# Mutating a nanobody against an OCP N-terminal domain-containing protein

The target is an OCP N-terminal domain-containing protein from Cyanobacteriota: MTFATDERTKQAVEQFRGFDVDTQLALLWFGYLDIKDKLIPANQTSAQDTAAALYDQIQAKSKEEQLQAQRDIASRADTDISRAYTALSSSAKLDVWLRLARGMENNTIIPMPSDYKLPENTKGFVDTIKSLEFEQRVDFTRSVVMEMGAK

The starting nanobody, numbered sequentially like the target, is: QVQLVESGGGSVQAGGSLRLSCAASGSISSFIAVAWFRQAPGKGREGVAVIDGGTNYADAVKGRFTISQDNAKNTLYLQMNSLKPEDTAMYYCAATYEPPENPFIILSSDFDYWGQGTQVTVSS

The predicted pose of the binder on its target:
């Protein structure tokens, strides 16, 4: 199943896959910042307990270990956290990354360094992603995060 | 088989008000979530407001729009005050019997039942 059905969104997915892991993490963070004002919080309980449990495990780690856990998930490393991520549904995988991004905002997860700059090779991707509509941006994010986690 | 029918759209000058209605063919109180979405010309569909045990709004409409429902009339409402030209869009009501899967995002894919939409045009 793929969430990216239009050409520009598919292009963004292919471009994203070509970046190194730390660039991928940065792009997820900046992508969240671009769309966060359009997010509407849900008030009910859904089947999200598995995402929350994994997030809590990551949050409980040191800041350095929190970043390494994110790297391990994105690089598909064979670690306990990365294997737990792989077992999640596609929606729960997205939920983990949204929780991580909110944690970065409120400093419970290691924040983006204030002086970080995206590499020059991301310029084409940024142009493409900024041309997408909100739900296309979400479809992009679901498509890339569903492939993360231990093989 | 649930049907949703929107009404109350129209043209209004900036600063004006409209109230949208969405009549449900079945019991509206049986839905886990009901929502309004909108789609501006040339843009993608985006969420406006939701009732899912509490109410939440997109930042662009907070303080100006109010979502409500009347269970006796099986009708969902969107009261739209202080309208701006950027509120011009086709407005859709939507409903589902299943809770949204993600606690931070209300998406059109979370909703199973949709109306055909009602046009709102706000002139400057």
């Amino acid at each position: 199943m793929t969430f990216a059905t239009d050409e520009r969104t598919k292009q963004a997915v292919e471009q994203f896959r070509g970046f190194d892991v730390d660039t991928q993490l940065a792009l997820l963070w900046f992508g969240y910042l671009d769309i966060k004002d359009k997010l509407i919080p849900a008030n009910q309980t859904s089947a999200q307990d598995t995402a929350a449990a994994l997030y809590d495990q990551i949050q409980a780690k040191s800041k350095e270990e929190q970043l390494q856990a994110q790297r391990d998930i994105a690089s598909r490393a064979d670690t306990d956290i990365s294997r737990a991520y792989t077992a999640l549904s596609s929606s729960a995988k997205l939920d983990v990354w949204l929780r991580l991004a909110r944690g970065m905002e409120n400093n419970t997860i290691i924040p983006m360094p204030s002086d970080y700059k995206l590499p020059e090779n991301t310029k084409g991707f940024v142009d493409t992603i900024k041309s997408l509509e909100f739900e296309q941006r979400v479809d992009f994010t679901r498509s890339v995060v569903m492939e993360m986690g231990a093989k | 088989q649930v049907q949703l029918v929107e009404s109350g759209g129209g043209s209004v000058q900036a600063g004006g008000s409209l109230r949208l209605s969405c009549a449900a063919s079945g019991s509206i109180s049986s839905f886990i979530a009901v929502a309004w979405f909108r789609q501006a010309p040339g843009k993608g569909r985006e969420g406006v407001a939701v009732i899912d045990g509490g109410t939440n709004y997109a930042d662009a409409v907070k303080g100006r729009f109010t979502i409500s429902q009347d269970n006796a009339k099986n009708t969902l409402y969107l009261q739209m005050n202080s309208l701006k030209p950027e509120d011009t869009a086709m407005y859709y009501c939507a409903a589902t019997y299943e809770p949204p899967e993600n606690p931070f995002i209300i998406l059109s894919s979370d909703f199973d039942y949709w109306g055909q939409g009602t046009q709102v045009t706000v002139s400057s």

All structures and effects on binding are computed, and none has been tested experimentally.

## Isoleucine 32 to serine, glutamate 101 to asparagine

With both mutations in place, predicted binding is weaker than for the reference, the best design so far (here the starting nanobody). Binder Ile32 has no steady target contact, while Glu101, in the CDR3 loop, hydrogen-bonds to target Ser91. The mutant cannot be placed reliably, neither change can be singled out, and both are dropped.

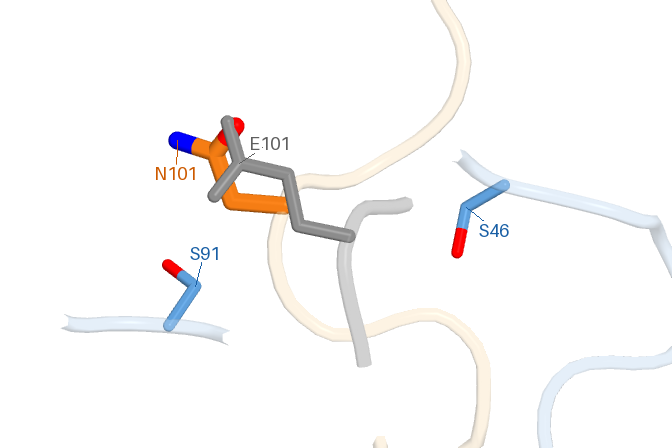
Glutamate 101 to asparagine, overlaid on the reference pose near target Ser46 and Ser91, with the old side chain gray, the new one orange and target residues blue. Only one of the repeated predictions is pictured each time, with dashes for its possible hydrogen bonds; the text goes by what most predictions agree on, which may be fewer bonds.

## Asparagine 56 to phenylalanine, proline 99 to alanine

The predicted result of this pair is poorer binding, and the reference stands. In CDR2, Asn56 rests against target Pro41 and hydrogen-bonds to its backbone; binder Pro99 makes no lasting contact. A phenylalanine side chain cannot supply that bond, but losing proline could also loosen CDR3. No dependable pose emerges to separate these explanations.

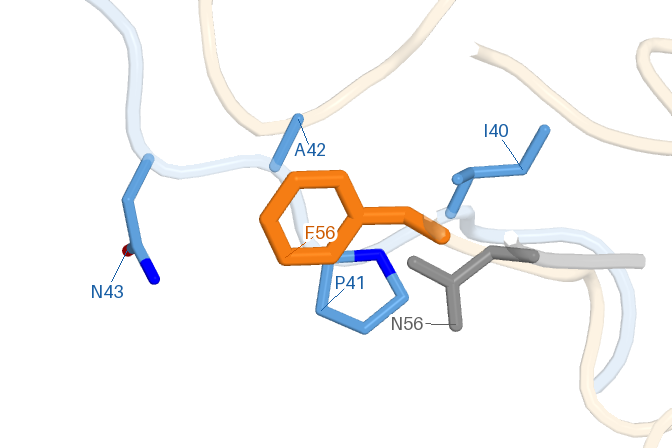
Asparagine 56 to phenylalanine, beside target Ile40 through Asn43.

## Aspartate 52 to glutamate

For predicted binding, this mutation is neutral, and it is not kept. Binder Asp52, in CDR2, hydrogen-bonds to the side chain and backbone of target Asn43. The longer Glu52 remains bonded to that residue. Contacts gained with target Asp37 and Lys38 may offset those lost with Asp95, Arg99 and Arg102.

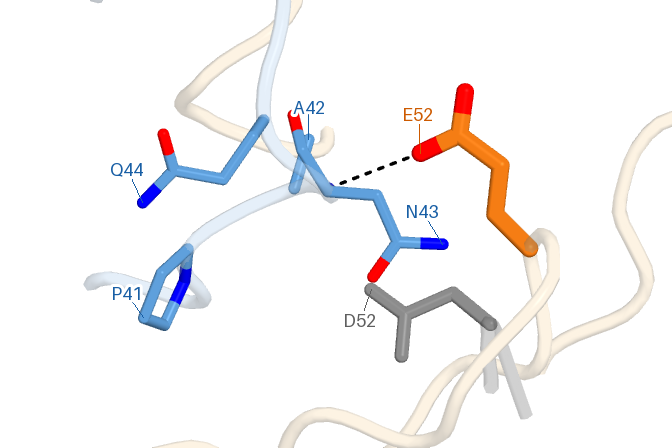
Aspartate 52 to glutamate, beside target Pro41 through Gln44.

## Isoleucine 106 to tryptophan

The model estimates that this mutation leaves binding essentially unchanged, so the reference stays. Both residues at this CDR3 position touch target Ala42 and pair backbone to backbone with Ile40, which may explain the tolerance. Tryptophan gives up packing against target Ile40, but binder Val50 takes it up.

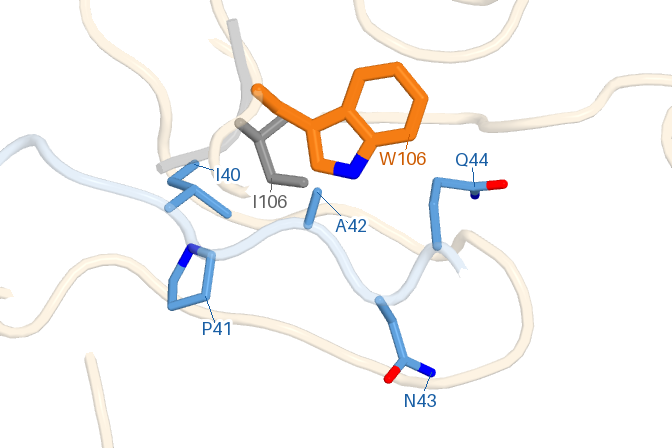
Isoleucine 106 to tryptophan, beside target Ile40 through Gln44.

## Aspartate 52 to glycine

With glycine in place, binding is expected to be weaker, and the mutation is discarded. The complex becomes too uncertain to read. Since glutamate is tolerated here, the likely cost is losing a side chain that can hydrogen-bond to target Asn43, perhaps compounded by glycine's flexibility.

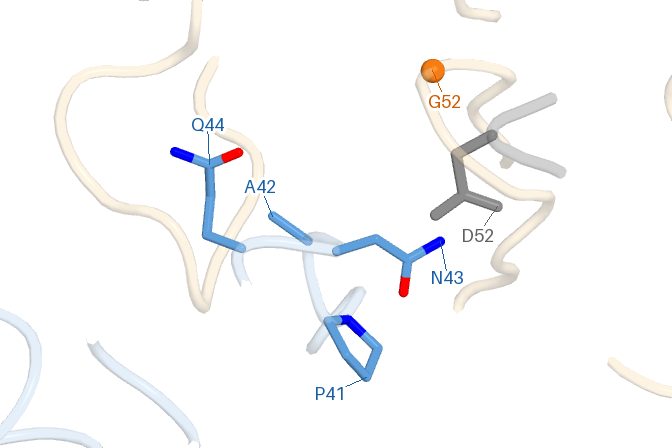
Aspartate 52 to glycine, near target Pro41 through Gln44.

## Phenylalanine 104 to leucine, isoleucine 106 to tryptophan

The predicted result is improved binding, and this design becomes the reference. In CDR3, Phe104 lies against target Leu98, Arg99 and Arg102. The smaller Leu104 instead meets Gln44, Asp95 and Arg99, and forms a backbone hydrogen bond with Ala42. Binder Trp106 keeps its backbone bond to target Ile40. Because tryptophan alone is neutral, leucine probably makes the difference, though it may need its partner.

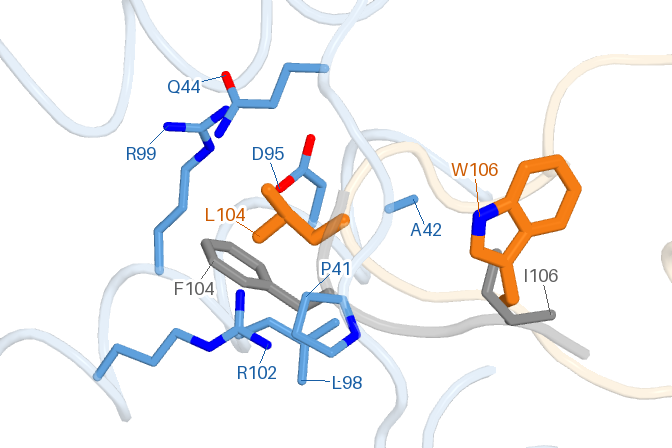
Phenylalanine 104 to leucine and isoleucine 106 to tryptophan, with target residues including Ala42, Gln44, Asp95 and Arg99.

## Aspartate 52 to glutamate, with Leu104 and Trp106

For predicted binding, this mutation is again neutral and is set aside. Binder Glu52 holds the backbone of target Asn43, touches Ala42 and trades the bond to the Asn43 side chain for one to Gln44. Either acid appears able to find partners on this loop.

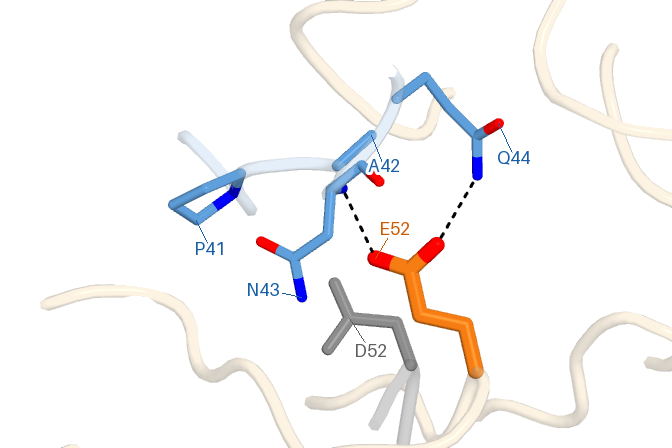
Aspartate 52 to glutamate, next to target Ala42, Asn43 and Gln44.

## Leucine 104 to arginine, leucine 107 to arginine

The model estimates that these mutations greatly diminish binding, and neither is retained. Binder Leu107, in CDR3, covers target Phe134 and Val138, a nonpolar patch poorly suited to a charge. Binder Arg104 would also bring positive charge near target Arg99. Either could be responsible, as no convincing pose is found.

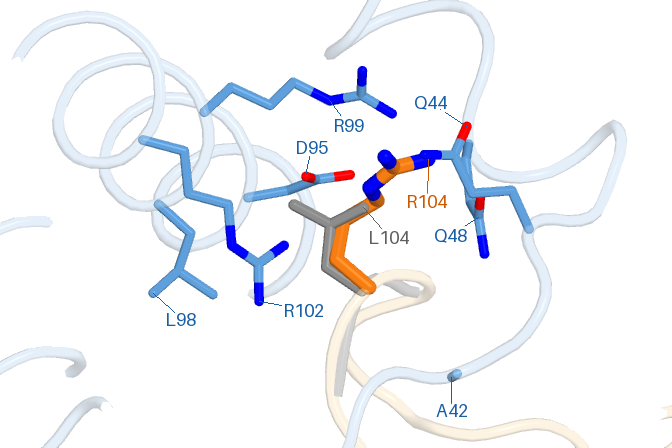
Leucine 104 to arginine, overlaid on the reference pose near target Gln44, Asp95 and Arg99.

## Leucine 104 to tyrosine, leucine 107 to glutamate

With this pair in place, predicted binding is far weaker, the pose is unresolved and the reference is unchanged. Designs with either charge at binder position 107 thus fare badly, consistent with target Phe134 and Val138 preferring a hydrophobic partner. Both also replace binder Leu104, however, and the bulkier tyrosine may contribute here.

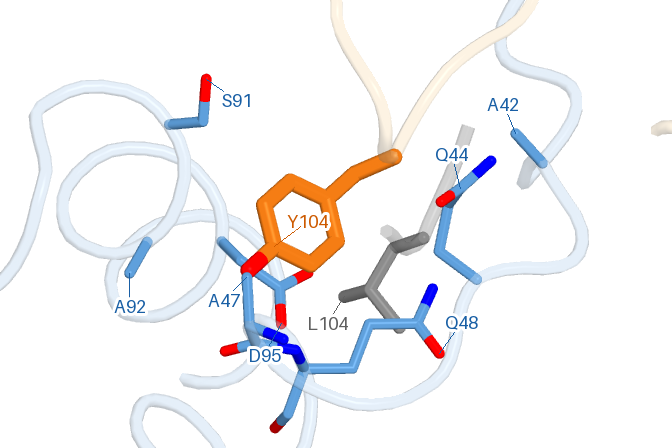
Leucine 104 to tyrosine, near target Ala42, Gln44, Gln48 and Asp95.

## Asparagine 56 to aspartate, glutamate 101 to serine, leucine 104 to isoleucine

The predicted result is much poorer binding, and all three are dropped. In the reference, binder Glu101 hydrogen-bonds to target Ser91 and forms a salt bridge with Arg142, which serine cannot make. Binder Asp56 lacks asparagine's donor for the target Pro41 backbone, and Ile104 branches closer to the main chain than leucine. Without a trustworthy structure, each remains a possible cause.

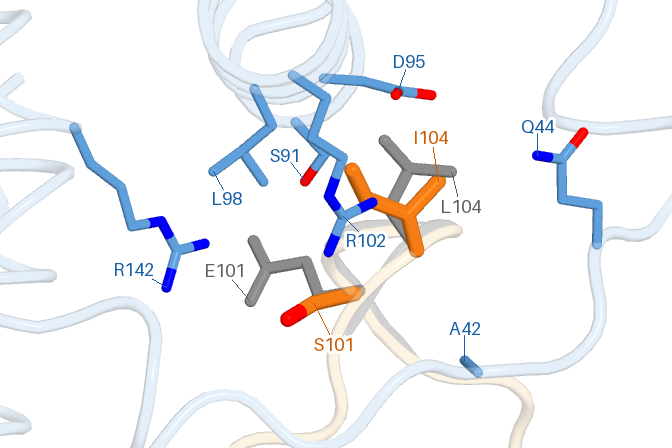
Leucine 104 to isoleucine and glutamate 101 to serine, overlaid on the reference pose near target Ala42, Ser91, Asp95 and Arg142.

## Serine 108 to lysine

For predicted binding, lysine is neutral, and it is not adopted. Binder Ser108, in CDR3, hydrogen-bonds to target Glu135 through both backbone and side chain. Lys108 keeps the backbone bond and lies against Glu135 without forming a salt bridge. Binder Ser109 gains a bond to Glu135, possibly compensating for the lost hydroxyl.

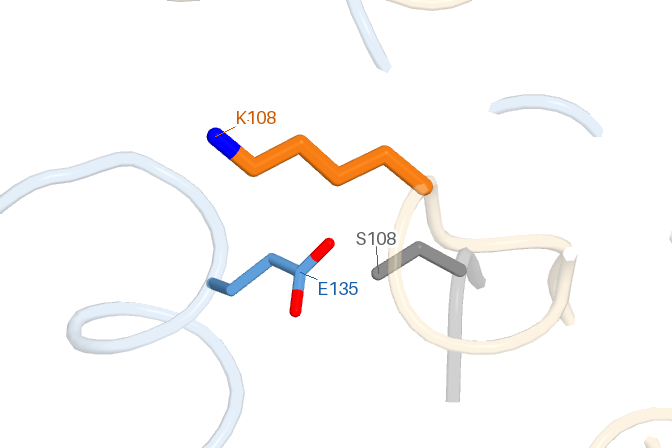
Serine 108 to lysine, beside target Glu135.

## Aspartate 52 to glutamate, aspartate 59 to glutamate, isoleucine 105 to phenylalanine

The model estimates that these mutations boost binding, giving a new reference. Binder Glu52 again reaches target Asn43 and Gln44. In CDR2, Glu59 keeps the backbone bond to target Asp37 while avoiding the close approach of like charges seen with Asp59. In CDR3, Phe105 contacts target Leu39 and Leu98, as isoleucine does, and neighboring Leu104 gains target Leu94.

Glu52 alone is neutral, so reduced repulsion, fuller hydrophobic packing or the combination may explain the gain.

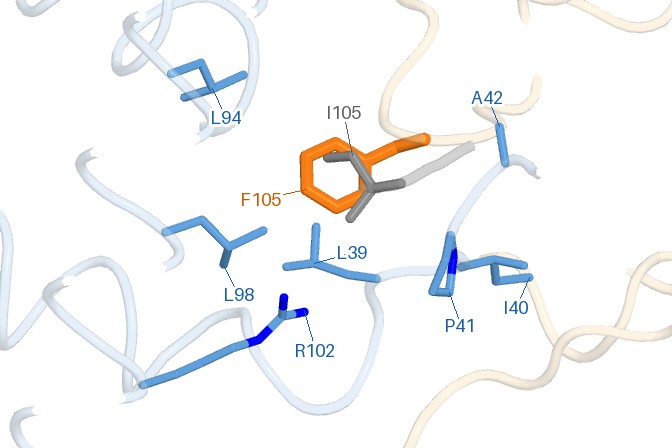
Isoleucine 105 to phenylalanine, among target residues including Leu39, Leu94 and Leu98.

## Serine 108 to glutamate

With glutamate in place, predicted binding is stronger, and the design becomes the reference. Local chemistry does not explain this: binder Glu108 loses serine's bonds to target Glu135 and only grazes that like-charged residue. The benefit may come from the loop resettling. Binder Ser109 now bonds to Glu135 through its backbone, Leu107 gains contact with target Phe134, and Glu101 regains its salt bridge with target Arg142.

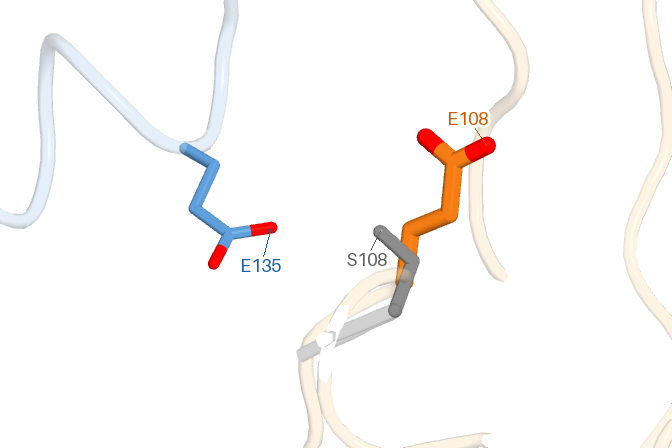
Serine 108 to glutamate, near target Glu135.

## Phenylalanine 105 to alanine, leucine 107 to glycine, serine 109 to valine

The predicted result is far poorer binding, so the reference is retained. The small replacements remove the side chains that cover target Leu39 and Leu98 (binder Phe105) and target Phe134 and Val138 (binder Leu107). Valine also lacks the hydroxyl that binder Ser109 offers target Glu135. No credible pose remains, and these losses cannot be weighed individually.

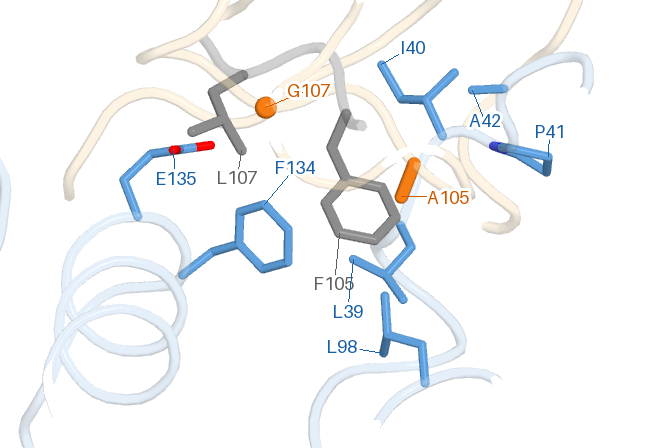
Phenylalanine 105 to alanine and leucine 107 to glycine, with target residues including Leu39, Leu98 and Phe134.

## Threonine 55 to proline, asparagine 56 to histidine, alanine 58 to glycine

For predicted binding, these CDR2 mutations are together beneficial, and all are carried forward. Binder His56 stays against target Pro41 but hydrogen-bonds to Asn43 instead. Unlike phenylalanine, its ring can both pack and form such bonds. Position 55 has no steady contact before or after, and position 58 merely brushes target Asp37, Leu39 and Ile40. Proline and glycine might reshape the loop, so histidine cannot take sole credit.

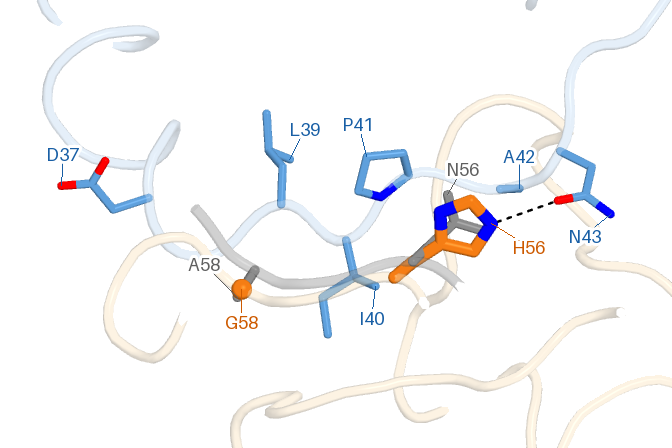
Asparagine 56 to histidine and alanine 58 to glycine, along target Asp37 and Leu39 through Asn43.

## Proline 103 to glycine

The model estimates that this mutation boosts binding, and it is kept. Binder Pro103, in CDR3, presses against target Ser91, whereas glycine makes only glancing contact with Thr45, Gln48 and Ser91. Added flexibility may let its neighbors settle: the backbone of binder Asn102 now hydrogen-bonds to target Ser91, and Pro100 meets target Ala42.

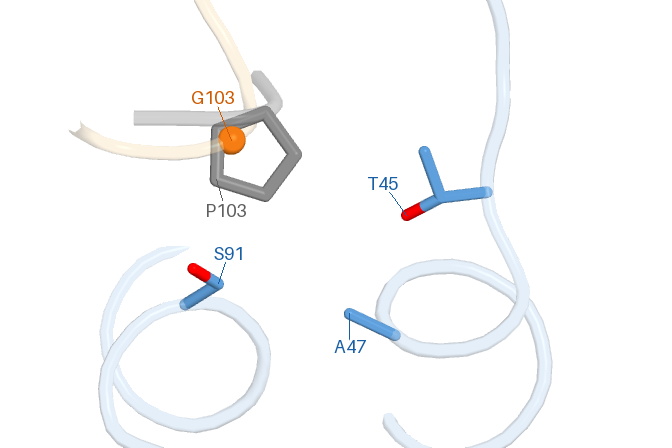
Proline 103 to glycine, near target Thr45, Ala47 and Ser91.

## What this target wants from a binder

The last design is the best overall, with a confidently modeled interface and predicted binding far stronger than at the start: QVQLVESGGGSVQAGGSLRLSCAASGSISSFIAVAWFRQAPGKGREGVAVIEGGPHYGEAVKGRFTISQDNAKNTLYLQMNSLKPEDTAMYYCAATYEPPENGLFWLESDFDYWGQGTQVTVSS

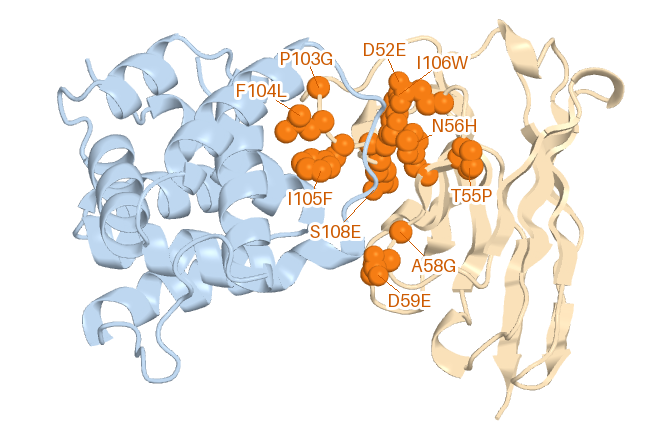
The final complex, with the target pale blue, the binder pale orange and side chains that differ from the start as orange spheres.

The predictions favor a hydrophobic CDR3 core. Binder Leu104 lies against target Leu94 and Asp95, Phe105 against Leu39 and Leu98, and Leu107 against Phe134 and Val138. Backbone bonds from binder positions 104 and 106 hold target Ala42 and Ile40, with isoleucine or tryptophan tolerated at 106 and a flexible glycine preferred at 103.

Around this core, they favor polar partners: an acid at binder position 52 and histidine at 56 for target Pro41 and Asn43, glutamate at 101 for target Arg142, and serine at 109 for target Glu135. Binder Glu59 pairs with the backbone of target Asp37. Glutamate is also preferred at 108, apparently indirectly, despite lying near target Glu135.

The predictions disfavor glycine at binder position 52. They also argue against charge at 107, shrinking 105 and 107, and removing the acid at 101 or the hydrogen-bond donor at 56, although those warnings come only from combined mutations.